Recognition of a strand edge on a Wzt C-terminal domain by a nanobody

The edge of a β-strand offers backbone hydrogen bonds to almost any extended peptide, so a selective partner must also complement the side chains around it. On the target here, a Wzt C-terminal domain-containing protein from unclassified Candidatus Omnitrophota, those side chains are a mixture of aliphatic, polar and charged groups. The structures and binding effects that follow are a model's predictions, presumably reasonable but never measured.

The target sequence is: MQVNSAILADFVQENHGKLYITGGGIDTLFANAAPVRHPSLGIAFRLTLSPAELGRTHELEILLVNADGGRIATVKAKIQAERPVQSTGWPVSVPLALNFAQIEFPVFGEYQFELMVNNSSINTIPFRVVQAPTVQRPA

The starting binder is a nanobody of 115 residues: EVQLVESGGGLVQTGDSLRLSCAASGSFFRNYPIAWFRQAPGKQRELVARVTVGGSTEYADFAKVRFTISRDTAKQTVYLQMSSLRPEDTAVYYCAVESGLLRYWGQGTQVTVSS

A model of the two together, with the target as the first chain:
């Protein structure tokens, strides 16, 4: 199973095989102070599956990891992709879209999302959380 | 944390009622259809019932009369109410989120109906 594309965004949605991505291409989150509570962060992937992987259950894990390897959040699921009704010989790919609400980042710094399938890391998306320039100061 | 968590399974007698619950995270609950499937030993997993985001429902033929699927937005939970249970309803019941060709499965909850 391979990742064709991976993106962080403000919001993601799958509908009829398409990814709808609002505010994509995030590599930096800005906040006034730590701990940071971020209201919405979306993750989109497009996964390519081999024929042998279709119809089988796979263990999915998405990890949010800090710079020291500490786990901030974890998503676990069993996923299964069906064979398309008509086979064209074109590689089967599926979109995966998840939104995380109210993520807390304890400190400013570097983070990453890691996509695990069957206990194997198949993609990482690095990003950073940094202090915003002072313009309007909340607490 | 995003998970599908089924609950409410157990051992019951023929003719009993049972309510299964599927707790889904906000993204799964709000954006995708949620379905109940079941799998008896040695059989293929089969659809029981499905509910769309908008509340429309679909039932397998065996479930149309005896089972009701419903969605509670406040609790982010989908229910399967099962009535007049029979020994042939004995199976592991799975909650699923459906996203095109992709399904996300819960761990399943065992329902056993004794004679």
């Amino acid at each position: 199973m391979q990742v064709n594309s991976a993106i962080l965004a403000d919001f993601v949605q799958e509908n009829h095989g398409k990814l709808y991505i609002t505010g994509g291409g995030i590599d930096t989150l800005f906040a006034n102070a730590a701990p940071v509570r971020h209201p919405s962060l979306g993750i989109a992937f497009r996964l390519t599956l081999s024929p042998a992987e279709l119809g089988r259950t796979h263990e999915l894990e998405i990890l949010l990891v800090n710079a020291d390897g500490g786990r901030i959040a974890t998503v676990k699921a069993k996923i299964q992709a069906e064979r398309p009704v008509q086979s064209t010989g074109w590689p089967v790919s599926v979109p995966l879209a998840l939104n995380f609400a109210q993520i807390e980042f304890p400190v400013f710094g570097e983070y990453q999302f890691e996509l695990m399938v069957n206990n194997s890391s198949i993609n990482t998306i690095p990003f950073r959380v940094v202090q915003a320039p002072t313009v309007q100061r909340p607490a | 944390e995003v998970q599908l968590v089924e609950s409410g399974g157990g051992l019951v007698q023929t003719g009993d009622s049972l309510r299964l619950s599927c707790a889904a995270s906000g993204s799964f609950f709000r954006n995708y259809p949620i379905a109940w499937f079941r799998q008896a030993p040695g059989k293929q997993r089969e659809l029981v019932a499905r509910v769309t985001v908008g509340g429309s429902t679909e039932y397998a033929d065996f479930a149309k009369v005896r089972f009701t699927i419903s969605r509670d937005t406040a609790k982010q939970t989908v229910y399967l109410q099962m009535s007049s249970l029979r020994p042939e309803d004995t199976a592991v019941y799975y909650c699923a989120v459906e996203s095109g060709l992709l399904r996300y499965w819960g761990q399943g909850t065992q329902v056993t109906v004794s004679s």

Numbering runs sequentially along each chain and follows no antibody scheme. In the starting complex, binder residues Leu101 and Arg103 of CDR3 and Trp105 of the framework pair their backbones with target Glu82, Gln80 and Lys78, respectively. CDR1 lies against target Glu14 and Leu98. Each mutant is made from the best binder so far, called the working design.

Relative to the working design, Asn31 to Arg in CDR1 is predicted to bind about the same. Asparagine only grazes target Phe11 and Asn99, whereas arginine lies against target Gln13 and hydrogen-bonds to the backbone of Glu14. Binder Tyr32 also moves its hydrogen bond from the backbone of target Ala97 to Glu14. The new contacts bring no evident net gain, and the mutant is set aside.

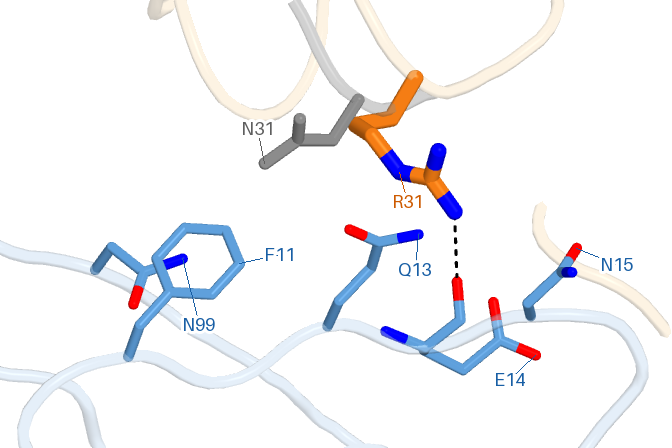
Asn31 to Arg near target Gln13, Glu14 and Asn99, with the old side chain gray, the new one orange and the target's residues blue. These views use one predicted model apiece and draw its polar contacts as dashes; the text goes by what most predictions agree on, which may be fewer bonds.

When Arg30 to Asn, Asn31 to Arg and Ser99 to Ala are introduced together, the modelled complex is tighter. Position 30 of CDR1 makes no lasting contact with either side chain, and binder Arg31 and Tyr32 behave as in the previous mutant. In CDR3, Ala99 gives up the serine's hydrogen bond to target Glu14 and merely brushes it. Since Arg31 alone is neutral, the gain presumably needs at least one of the other mutations, though the contacts do not explain it. This mutant becomes the working design.

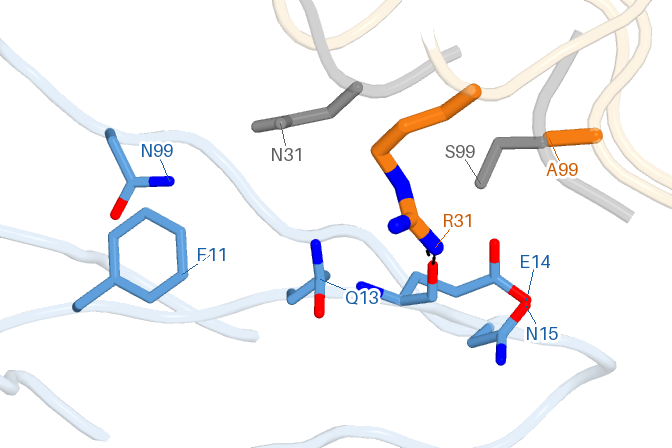
Asn31 to Arg and Ser99 to Ala, with target Gln13, Glu14 and Asn15.

For the Leu102 to Val mutant, we would expect weaker binding than the working design's. This CDR3 leucine rests on a nonpolar patch formed by target Ile79, Ala81, Val94 and Leu96. Valine, one carbon smaller, reaches only Ile79 and Val94, and probably buries less of the patch. Leucine stays.

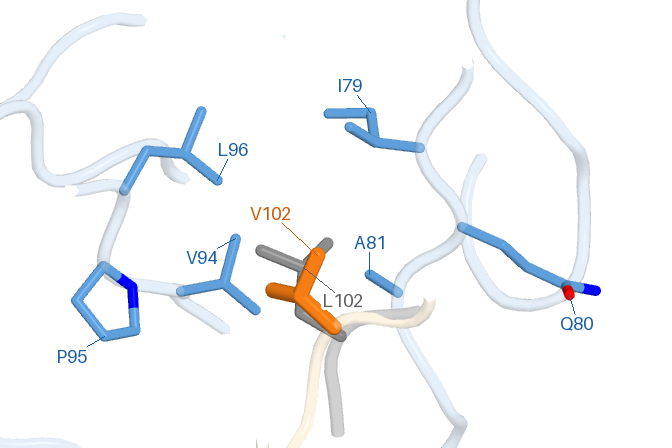
Leu102 to Val among target Ile79, Ala81, Val94 and Leu96.

Compared with the working design, Ala99 to Leu is predicted to bind far worse. Alanine sits just within reach of target Glu14, but with leucine the nanobody cannot be placed reliably. Since serine and alanine both fit, the position probably lacks room for a larger group, and alanine is kept.

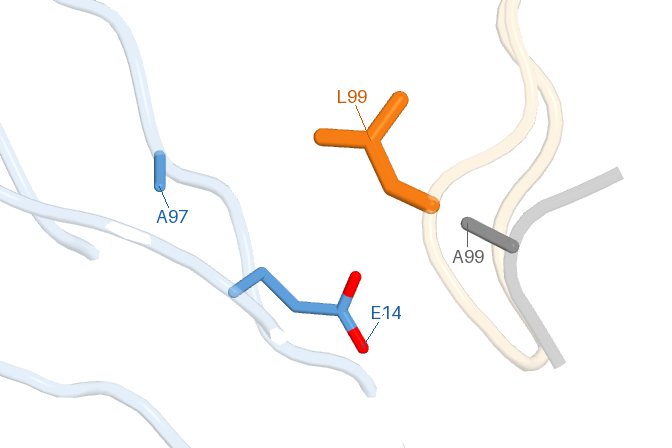
Ala99 to Leu beside target Glu14 and Ala97.

When Arg103 to Tyr is introduced, the computed complex is weaker. The backbone hydrogen bond to target Gln80 survives, and the ring lies against target Glu82, but the salt bridge to that glutamate is gone. Neutral packing apparently does not replace the charge pair, so arginine remains.

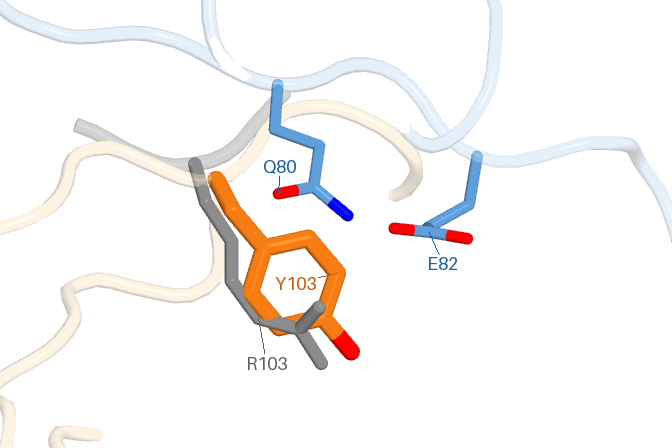
Arg103 to Tyr with target Gln80 and Glu82.

For the mutant combining Phe28 to Tyr and Tyr104 to Ser, we would expect much weaker binding. In the working design, Phe28 of CDR1 touches target Leu98, and Tyr104 of CDR3 covers target Ile79 and Leu96. The mutant has no dependable binding geometry and is discarded. Loss of the ring at 104 is a plausible cause, but the two mutations cannot be separated here.

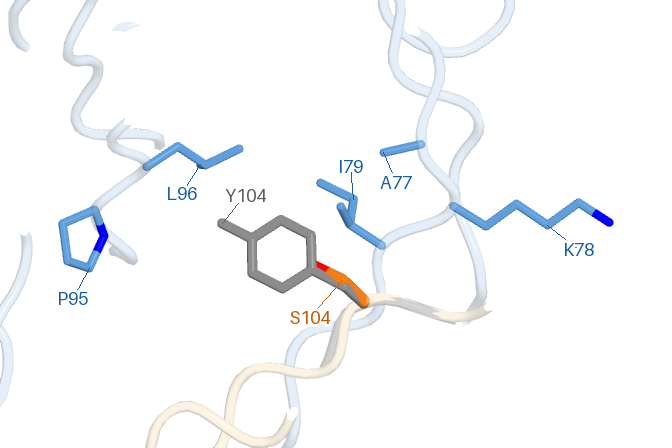
Tyr104 to Ser, laid onto the earlier design's pose, with target Ile79 and Leu96.

Relative to the working design, Leu102 to Glu is predicted to bind far worse. No convincing complex emerges once the leucine on target Ile79, Ala81, Val94 and Leu96 is replaced. A carboxylate there would presumably have to shed its water without finding a compensating partner. Leucine is again retained.

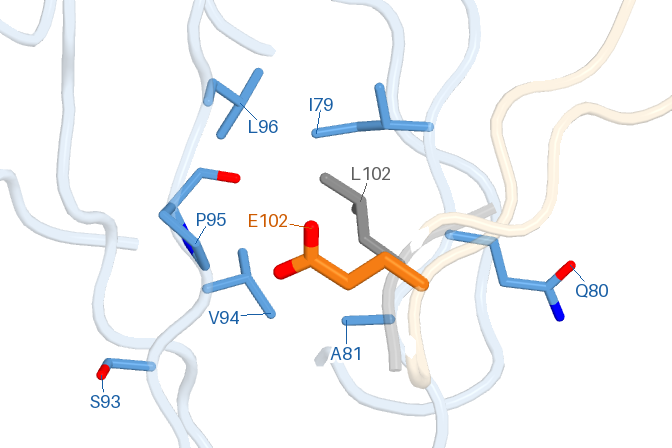
Leu102 to Glu, superposed on the earlier pose, with target Ile79, Ala81, Val94 and Leu96.

When Leu101 to Val and Arg103 to Gly are introduced together, the predicted complex is much weaker. Both original residues pair with the target backbone; the leucine also lies against target Glu82 and Pro84, and the arginine forms its salt bridge with Glu82. The mutant's placement is uncertain, and it is dropped. Glycine removes the charge and may loosen the strand, while valine shortens the nonpolar reach, so either could contribute.

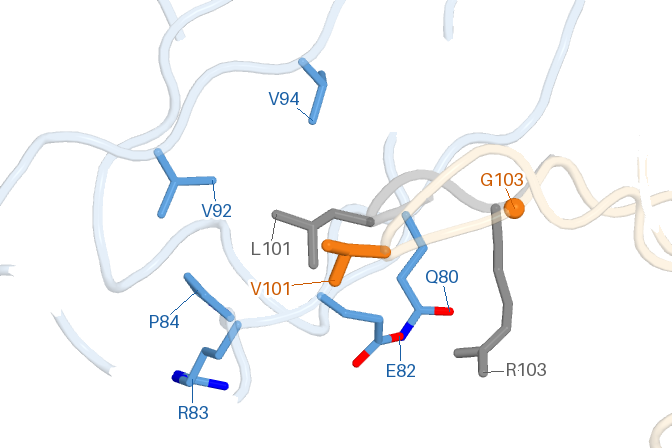
Leu101 to Val and Arg103 to Gly, laid onto the earlier pose, with target Gln80, Glu82 and Pro84.

For the Phe28 to Leu mutant, we would expect stronger binding than the working design's. The phenylalanine rests against target Leu98, whereas the leucine has no persistent contact with the target. The contacts therefore do not account for the improvement. Leu28 joins the working design.

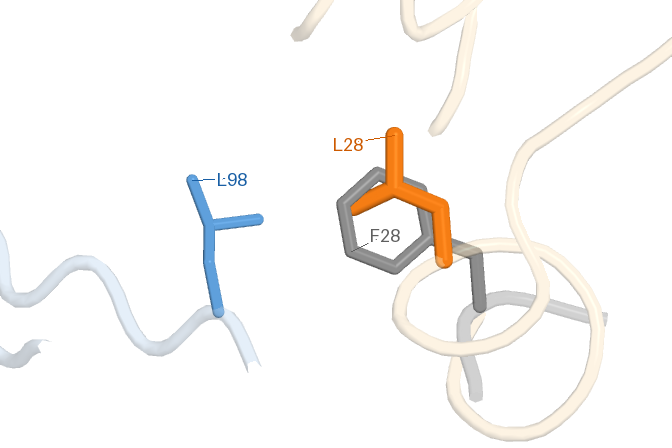
Phe28 to Leu near target Leu98.

Against this working design, Arg103 to Asn is predicted to bind far worse. Arginine here both lies along target Glu82 and pairs with its charge. Asparagine keeps the backbone bond to target Gln80 but offers Glu82 only a neutral hydrogen bond. As with tyrosine, the missing charge is the likely cost, perhaps compounded this time by lost packing. The mutation is not kept.

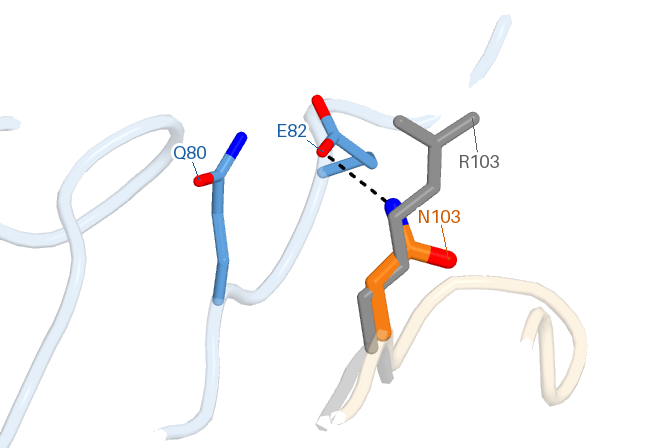
Arg103 to Asn with target Gln80 and Glu82.

When Tyr104 to Thr is introduced, the modelled complex is much weaker. Without the ring over target Ile79 and Leu96, the nanobody finds no well-defined position. Threonine is probably too small and polar to cover that surface, which suggests that serine could have been enough to cause the earlier loss. Tyrosine stays.

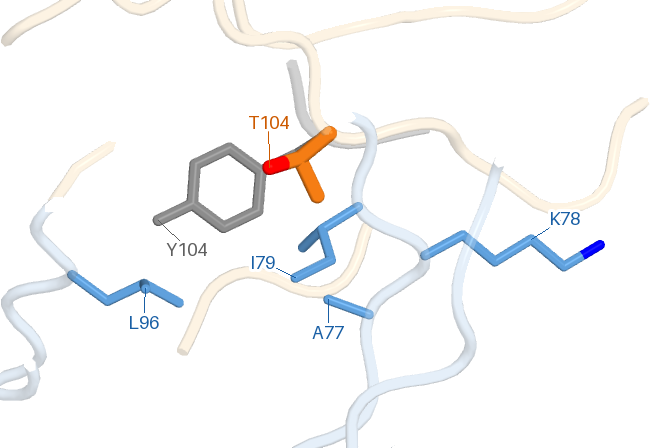
Tyr104 to Thr, superposed on the earlier pose, with target Ile79 and Leu96.

For the mutant pairing Ser27 to Asn with Leu101 to Ile, we would expect weaker binding. In CDR1, the serine's hydrogen bond to the backbone of target Asn99 gives way to glancing contacts with Asn99 and Gln13. Binder Ile101 keeps both backbone pairing and packing with target Glu82 but exchanges Pro84 for Val94. Elsewhere, binder Arg31 loses hydrogen bonds to target Glu14 and Asn15, and binder Leu102 leaves target Leu96. New contacts from binder Gln3 to target Leu98 and binder Tyr32 to the backbone of target His16 apparently do not compensate. Neither mutation can be singled out, and neither is kept.

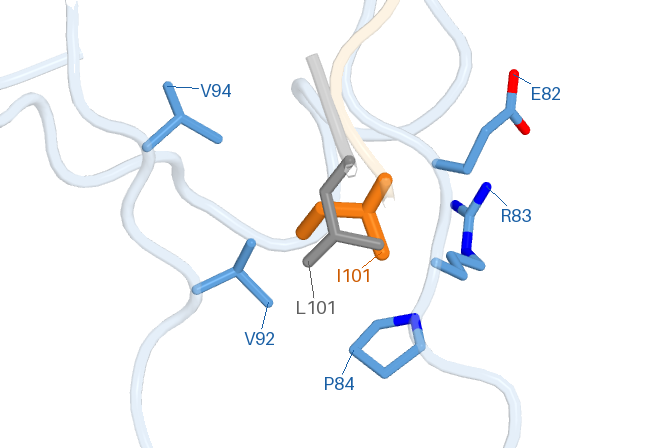
Leu101 to Ile among target Glu82, Pro84 and Val94.

Relative to the working design, Leu101 to Asn with Arg103 to Leu is predicted to bind far worse. A polar amide replaces the leucine against target Glu82 and Pro84, and a hydrocarbon replaces the cation paired with Glu82. Either mismatch might explain why no reliable complex is found. The working design is unchanged.

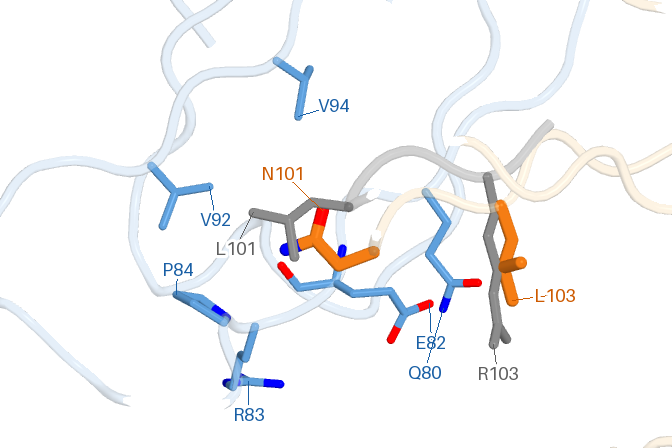
Leu101 to Asn and Arg103 to Leu, laid onto the earlier pose, with target Gln80, Glu82 and Pro84.

When Tyr32 to Asn and Arg103 to Tyr are introduced together, the computed complex is much weaker. The mutant lacks both the CDR1 tyrosine that packs against and hydrogen-bonds to target Glu14 and the cation for target Glu82, and its binding mode is unresolved. Tyr103 alone does less harm in an earlier working design, so the loss of Tyr32 probably adds to the damage. Both mutations are rejected.

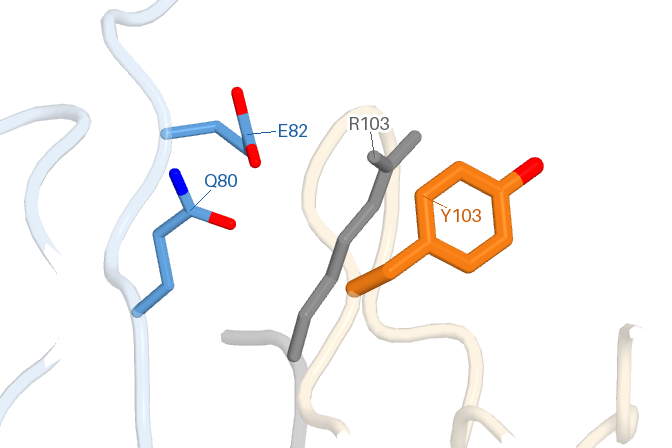
Arg103 to Tyr, superposed on the earlier pose, with target Gln80 and Glu82.

For the mutant carrying Ser27 to Trp and Arg103 to Lys, we would expect stronger binding than the working design's. Tryptophan trades the serine's hydrogen bond to the backbone of target Asn99 for nonpolar contact with target Leu98. Lysine packs less against target Glu82 but preserves the salt bridge and the backbone bond to Gln80. Covering Leu98 while keeping the charge pair may explain the gain, although neither mutation is tested alone. Both are carried forward.

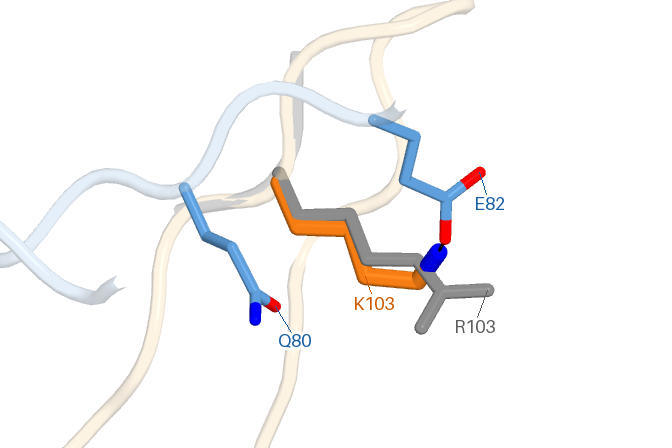
Arg103 to Lys with target Gln80 and Glu82.

This last mutant is the best design overall, with a confidently modelled interface and predicted binding far stronger than the starting nanobody's. It carries Ser27 to Trp, Phe28 to Leu, Arg30 to Asn, Asn31 to Arg, Ser99 to Ala and Arg103 to Lys.

Its sequence is: EVQLVESGGGLVQTGDSLRLSCAASGWLFNRYPIAWFRQAPGKQRELVARVTVGGSTEYADFAKVRFTISRDTAKQTVYLQMSSLRPEDTAVYYCAVEAGLLKYWGQGTQVTVSS

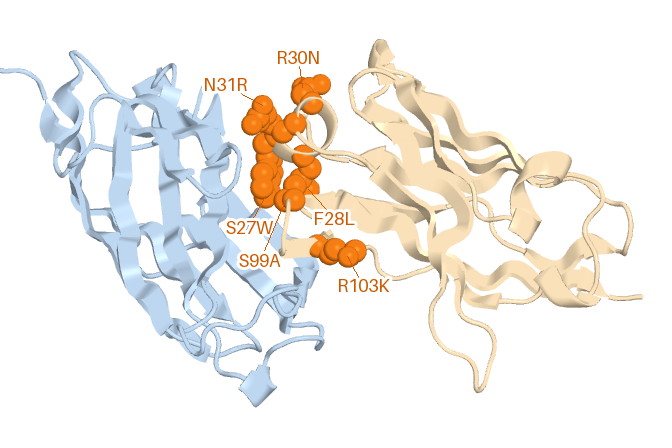
The whole final complex, with the target pale blue, the binder pale orange and the side chains that differ from the start as orange spheres.

The predictions favor a binder that pairs its backbone with the target's strand edge, through positions 101, 103 and 105 against target Glu82, Gln80 and Lys78. In the final design, binder Glu1 and Gln3 extend this pairing to target Lys76. The preferred side chains are leucine at 101 beside target Pro84, leucine at 102 and tyrosine at 104 over the nonpolar surface around target Ile79 and Leu96, and a cation at 103 for target Glu82. In CDR1 they favor Tyr32 against target Glu14, leucine over phenylalanine at 28 and, at least alongside Lys103, tryptophan at 27 on target Leu98. The changes to avoid are bulk at binder position 99, a shorter or acidic side chain at 102, a neutral one at 103 and a small polar one at 104.